The target is a single-stranded DNA-binding protein from the Chryseobacterium group.

Target sequence: MSLRNKVTLIGHTGKEVEIFNYENGNKQATVSIATNDYYTKANGEKVEETQWHNLVAYGKTAEVMEKYMPKGKEIAIEGKLTYRSYDDKDGVKRMITEIRVEELVLLGSK

Starting binder sequence: GEEEEEEEYDAGLEAFLERLEQLIEEDEEDDDEAWLFIVLGADEAAEFFARMKNKKSFISKLEEIRRSPKVSKRGRRALSLLITVLKRLMQ

Backbone model:
């Protein structure tokens, strides 16, 4: 993994993993992960903020995600930021930020 | 009492290390059984780690295993991620 683009996140999956099987036999898995951050505003107020991240994985990593990651599963991942375009249901071109997962470990203790 | 309970968690994680080392020795290039053991076993390992006595020793042993040339690239990355998680639990 390149030190130029490296992300580490620990959080909980937001839904069941979605799987796409390519004609060449490759497998893609996608899922969202929630991370929680805590900070104090200038006025002293303490805030909990939840951020959502889109994960994408391929190959053996996708197979593990399909088999072992139900909705709400706590995981740690390491990967890289990527950006892609797609056309939404109305034909409007959108840009999405995804984290290409290069490694994960399953967590589950609360 | 409490020291005996902590020693039980230490013993459980020593067993984790023994199994990991065994799998690393047994893996063929395409098998990656050690990798999967790390990925699937991280939840129990983290639970035991929070309650074990000799946390720093366990981290050091994991780092030593990670440096072994016998560990696959995928296994090394999973081990690095597990170590990162455990170090966060120490803080």
């Amino acid at each position: 993994m390149s030190l130029r683009n490296k992300v580490t996140l620990i959080g909980h999956t937001g839904k069941e993993v979605e799987i796409f099987n390519y004609e060449n036999g490759n497998k893609q898995a996608t899922v969202s992960i929630a991370t929680n951050d805590y900070y104090t505003k200038a006025n002293g107020e303490k805030v909990e903020e939840t951020q959502w991240h889109n994960l994408v994985a391929y190959g053996k990593t996708a197979e593990v995600m399909e088999k072992y990651m139900p909705k709400g599963k706590e995981i740690a991942i390491e990967g890289k930021l990527t950006y892609r375009s797609y056309d939404d249901k109305d034909g409007v071109k959108r840009m999405i930020t995804e984290i290409r997962v290069e490694e994960l470990v399953l967590l589950g203790s609360k | 009492g409490e020291e005996e309970e902590e020693e039980e968690y230490d013993a459980g994680l020593e067993a984790f290390l023994e199994r990991l080392e065994q799998l690393i020795e047994e893996d063929e290039e395409d098998d990656d059984e050690a990798w999967l053991f790390i990925v699937l076993g991280a939840d129990e390992a983290a639970e035991f780690f929070a309650r074990m006595k000799n946390k720093k020793s366990f981290i050091s042993k994991l780092e030593e295993i990670r440096r072994s040339p016998k560990v696959s690239k995928r296994g090394r990355r999973a081990l690095s991620l597990l170590i990162t998680v455990l170090k966060r639990l120490m803080q």

All structures and binding outcomes here are computed predictions, not measurements.

## Variant 1

Q: What does D43E+A46T do to the starting binder?

A: The modelled interface improves. In the binder's second helix, Glu43 keeps the backbone hydrogen bond to target Leu106 and the packing on Leu107, while adding a salt bridge to Lys73 and contact with Gly108. Binder Thr46 only grazes target Leu107. Glutamate's longer reach is a plausible cause, though neither change is tested alone. This variant becomes the incumbent, the best design so far.

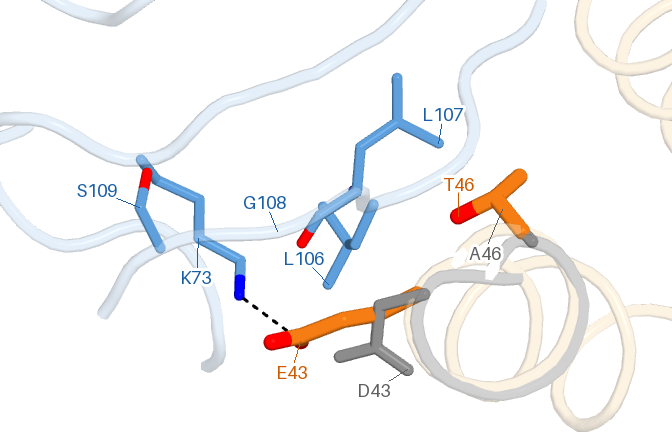
D43E+A46T beside target Lys73 and Leu106 to Ser109, with old side chains gray, new ones orange and target residues blue. Here and below, any dashes link polar atoms that lie close in one sampled model; the description keeps to bonds found in a majority of the models.

## Variant 2

Q: How does D32E+W35R+V39I, all in the second helix, compare with the incumbent?

A: The set is predicted to be harmless, with no clear gain. Binder position 32 loses its salt bridge to target Lys60. Arg35 trades tryptophan's packing on target Lys60 and Val64 for a hydrogen bond to Thr61 and a salt bridge to Glu103, while binder Ile39 adds packing on target Val64 and Leu104. Gains and losses may cancel, and the incumbent stays.

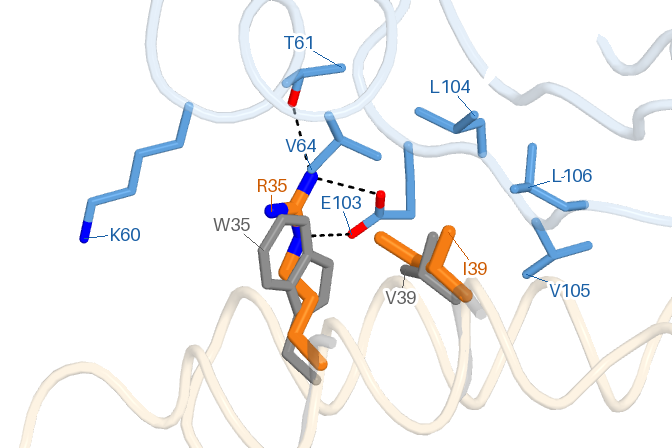
V39I and W35R with target Lys60, Thr61, Val64 and Glu103 to Leu106.

## Variant 3

Q: What follows from V39E+R74H?

A: The modelled interface deteriorates sharply. Binder Glu39 keeps the backbone bond to target Leu106 but brings a negative charge close to Glu103, on an otherwise largely nonpolar patch. In the binder's fourth helix, His74 gives up arginine's contact with target Lys60. Repulsion at position 39 is a likely contributor, and both changes are dropped.

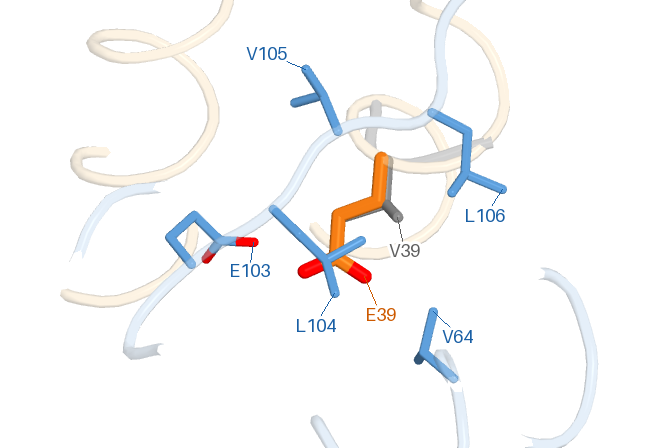
V39E with target Val64 and Glu103 to Leu106.

## Variant 4

Q: How does the binder fare with W35R+L40V?

A: Predicted binding is about the same. Binder Arg35 again exchanges nonpolar packing for polar bonds to target Thr61 and Glu103. The shorter Val40 still touches target Tyr68 but leaves Leu106. Binder Glu43 now packs on that leucine and gains a backbone bond to target Gly108, which may offset the losses. The incumbent is kept.

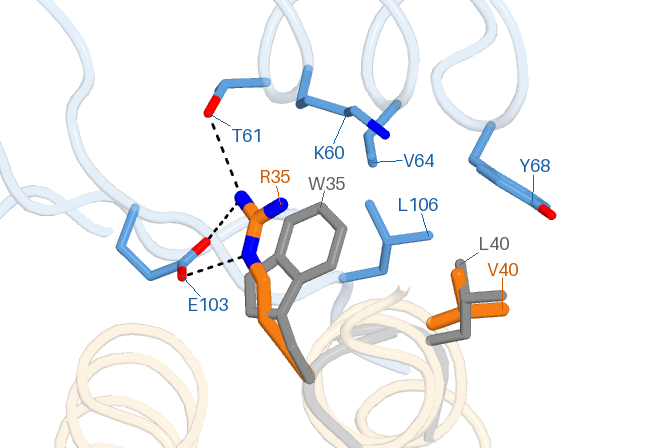
W35R+L40V with target Lys60, Thr61, Val64, Tyr68, Glu103 and Leu106.

## Variant 5

Q: What is the effect of A34L+V39I+L40V?

A: The modelled interface holds level. Binder position 34 has no steady target contact as either residue. Binder Ile39 adds packing on target Val64, Leu104 and Val105, and Val40 retains leucine's partners, Tyr68 and Leu106. Branched nonpolar side chains seem to suit both sites, but the added contacts bring no clear benefit, so nothing is carried forward.

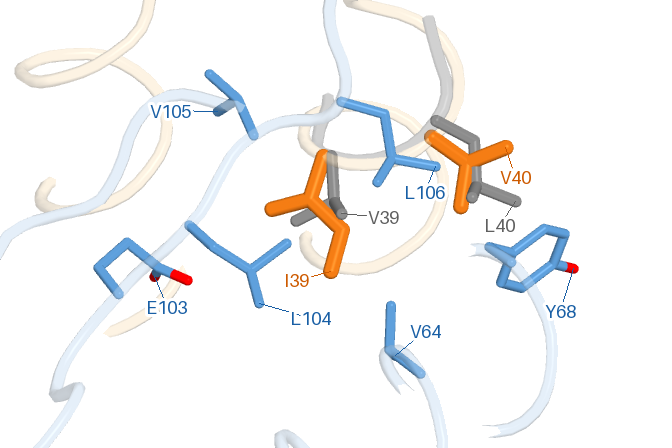
V39I and L40V with target Val64, Tyr68 and Glu103 to Leu106.

## Variant 6

Q: Where does A42W+T46W+R77L leave the design?

A: It is predicted to bind far more weakly, and no reliable pose emerges. In the incumbent, the binder's small Ala42 rests on target Val105, Thr46 brushes Leu107, and Arg77 lies against Glu103. Tryptophans may crowd the target's strand, and leucine removes a positive charge beside an acidic residue, but the blame cannot be assigned. The variant is discarded.

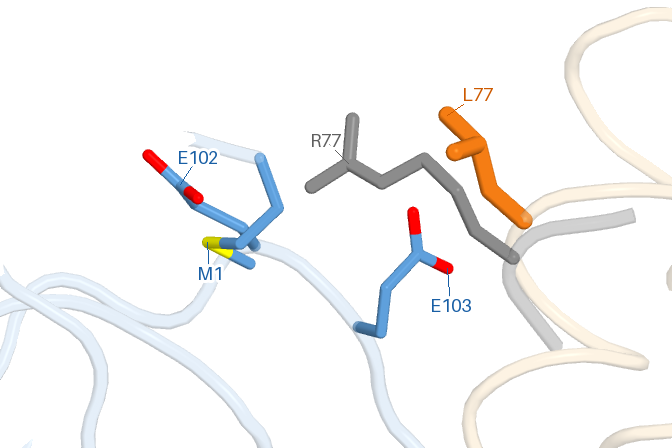
R77L with target Met1, Glu102 and Glu103.

## Variant 7

Q: What happens with D32K+A42D?

A: This pair is predicted to be very harmful, leaving the binder's placement uncertain. Lysine at binder position 32 would turn a salt bridge with target Lys60 into a meeting of like charges. Aspartate at 42 would press a charge against the target's nonpolar Val105. Either could be costly, and neither is kept.

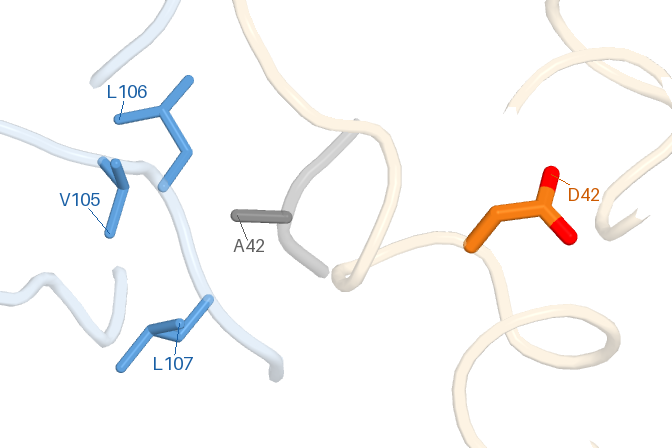
A42D, superimposed on the incumbent's pose, with target Val105, Leu106 and Leu107.

## Variant 8

Q: How does the interface respond to A42N+L81M?

A: In the model it deteriorates greatly. Binder Asn42 still touches target Val105, now with a larger, polar group. In the fourth helix, Met81 keeps most of leucine's contacts across the target's strands but loses Leu104. Binder Glu43 also loses its backbone bond to target Leu106 and its packing on Leu107, suggesting that the second helix sits less snugly. The incumbent stands.

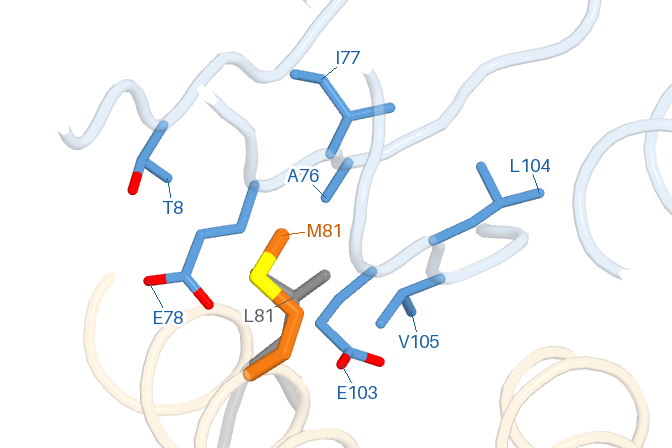
L81M with target Thr8, Ala76 to Glu78 and Glu103 to Val105.

## Variant 9

Q: What comes of A42E+L81Y?

A: Much weaker binding is predicted, without a trustworthy pose. In the incumbent, binder Ala42 and Leu81 both meet target Val105, and Leu81 also covers Ala76, Ile77 and their neighbours. A charged glutamate and a bulky tyrosine probably fit this surface poorly, though their effects cannot be separated. Both are set aside.

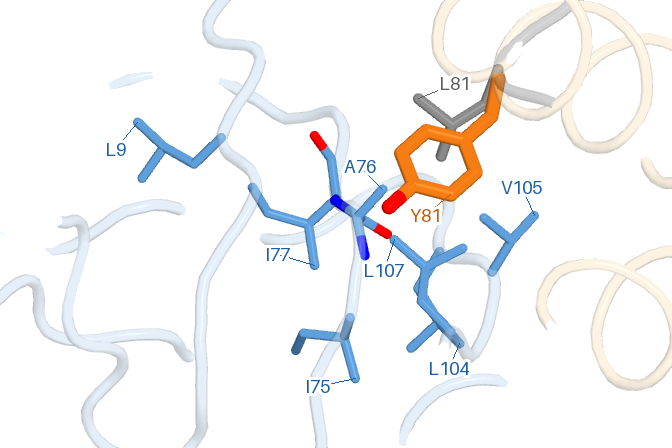
L81Y, overlaid on the incumbent's pose, with target Leu9, Ile75 to Ile77, Leu104, Val105 and Leu107.

## Variant 10

Q: What does the model make of A11P+A34L?

A: The pair is predicted to be harmless. Neither binder position 11, in the first helix, nor 34, in the second, touches the target steadily before or after. Proline can disrupt a helix, but no cost to the modelled interface shows here. The incumbent remains.

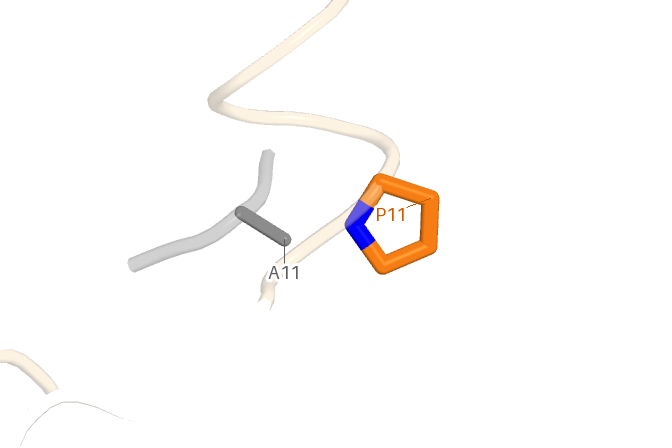
A11P, with the earlier binder laid onto the new pose and no target residue near enough to draw.

## Variant 11

Q: How does D32N+E43S+R74M perform?

A: The modelled interface is essentially as good as before. The binder loses its salt bridges to target Lys60 and Lys73. However, Ser43 keeps the backbone bond to target Leu106 and hydrogen-bonds to the backbone of Gly108, while binder Met74 touches target Lys60 without arginine's like charge. These gains may compensate, so the salt bridges appear replaceable. The changes are not adopted.

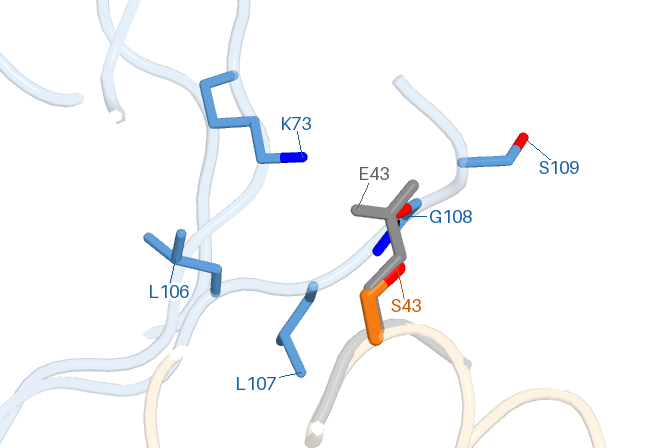
E43S with target Lys73 and Leu106 to Ser109.

## Variant 12

Q: What results from V39G+E43D+T46D?

A: The modelled interface deteriorates severely, and the binder finds no dependable position. Glycine could loosen the helix just where binder residue 39 bonds to the backbone of target Leu106. Asp43 restores the starting residue, which lacked the bridge to target Lys73, and Asp46 would put a charge near Leu107. Since the starting binder docks with Asp43, that change alone is an unlikely explanation. All are dropped.

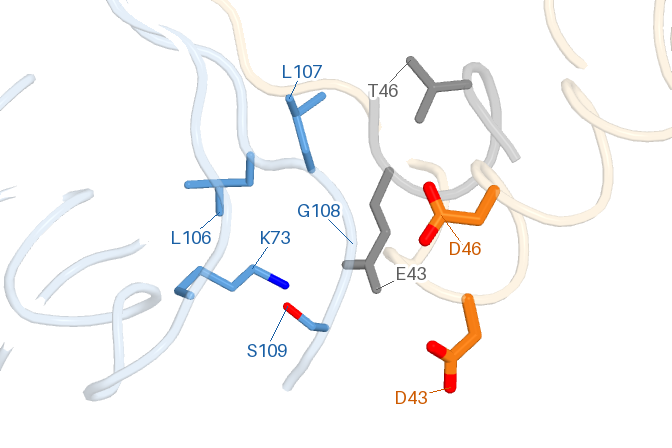
E43D and T46D, placed on the incumbent's pose, with target Lys73 and Leu106 to Ser109.

## Variant 13

Q: What is the outcome of L40H+E43F?

A: The variant is predicted to bind much more weakly. Binder His40 still touches target Tyr68 and Leu106, but is more polar than leucine. Binder Phe43 extends its packing to target Ser109 and loses the bridge to Lys73, a loss tolerated in variant 11. The contacts do not explain so large a drop, and the incumbent stays.

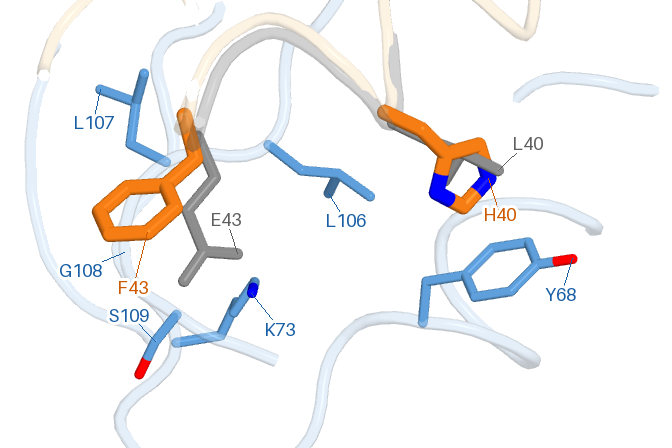
L40H+E43F with target Tyr68, Lys73 and Leu106 to Ser109.

## Variant 14

Q: How does L40E+R77K compare with the incumbent?

A: The pair is predicted to be strongly harmful. Binder Glu40 gains a hydrogen bond to target Tyr68 but stops packing on Leu106. Binder Lys77 keeps both arginine's charge and its contact with target Glu103. The charge placed on a nonpolar patch at position 40 is therefore the likelier cause. Neither change is retained.

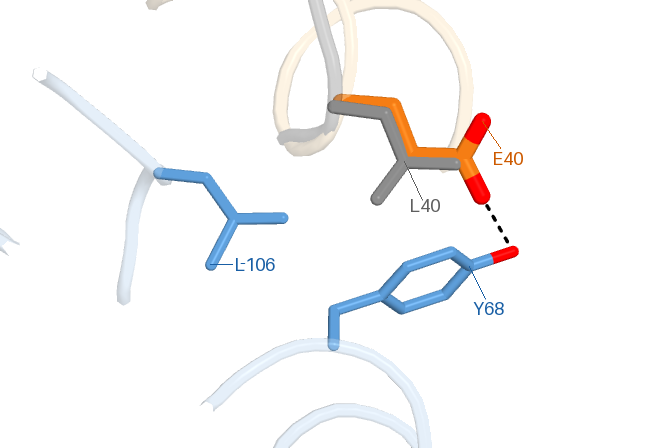
L40E with target Tyr68 and Leu106.

## Variant 15

Q: What does L40V+A50R+K56R do?

A: This variant is predicted to bind more tightly. Binder Val40 preserves the packing on target Tyr68 and Leu106, and Glu43 gains a backbone bond to target Gly108. Further along the second helix, Arg50 reaches the target's C-terminal tail, which alanine did not, hydrogen-bonding to the backbone of Gly108 and Ser109 and packing on Lys110. Arg56, in the third helix, makes no steady contact. Earlier variants with Val40 came out level, so Arg50 is a plausible but unproven source of the gain. This becomes the incumbent.

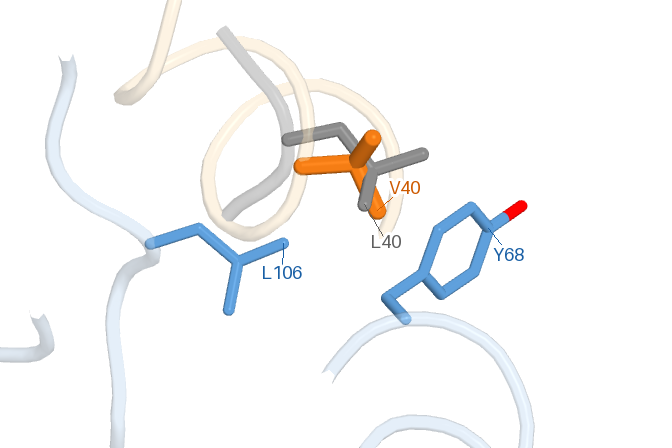
L40V with target Tyr68 and Leu106.

## Variant 16

Q: What happens when W35R+S57A is added?

A: The modelled interface deteriorates. Binder Arg35 bonds to target Thr61 and Glu103 but forfeits tryptophan's packing on Lys60 and Val64. Binder position 57, in the third helix, has no steady target contact either way. The lost packing may matter, yet Arg35 was tolerated in variants 2 and 4, so the accompanying changes could be responsible. The incumbent is retained.

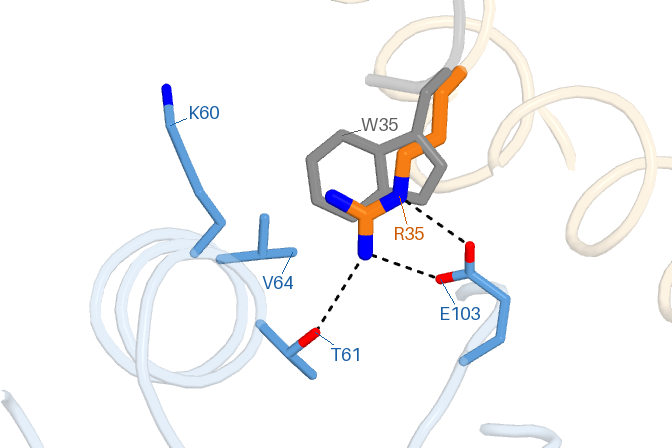
W35R with target Lys60, Thr61, Val64 and Glu103.

## The resulting design

The best design is variant 15, which carries L40V+D43E+A46T+A50R+K56R. It has a confidently modelled interface and is predicted to bind more tightly than the starting binder.

Final binder sequence: GEEEEEEEYDAGLEAFLERLEQLIEEDEEDDDEAWLFIVVGAEEATEFFRRMKNKRSFISKLEEIRRSPKVSKRGRRALSLLITVLKRLMQ

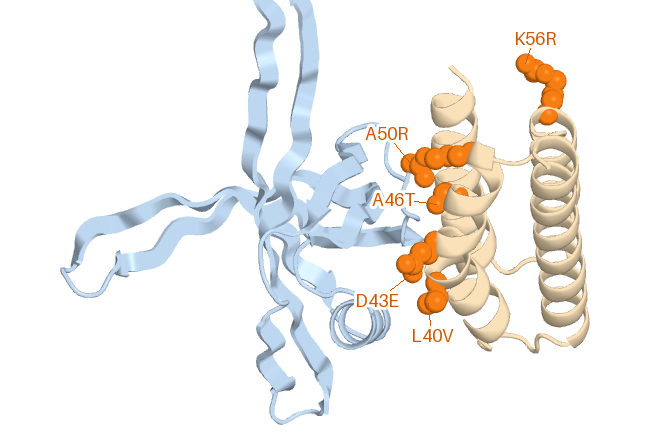
The whole final complex, with the target pale blue, the binder pale orange and the side chains that differ from the start as orange spheres.

The predictions favor a binder helix lying along the target's last strand and tail, with binder positions 39 and 43 making backbone bonds to target Leu106. Nonpolar residues suit the core: valine or isoleucine at binder position 39, leucine or valine at 40 against target Tyr68 and Leu106, alanine at 42 against Val105, and leucine at 81 across the target's strands. Tryptophan at 35, covering target Lys60 and Val64, looks a safer choice than arginine.

Around this core, the predictions favor polar side chains. Glutamate at binder position 43 reaches target Lys73, although serine is tolerated, and Thr46 and Arg50 hydrogen-bond to the backbone of the target's tail. Binder Asp32 pairs with target Lys60 but seems replaceable.

The choices to avoid are glutamate or glycine at binder position 39, polar residues at 40, anything larger than alanine at 42, and replacements for Leu81. Reversing the charge at 32 or adding aromatic bulk at 43 or 46 also looks risky. Each was tried only alongside other changes, so these warnings are inferences from the predicted outcomes.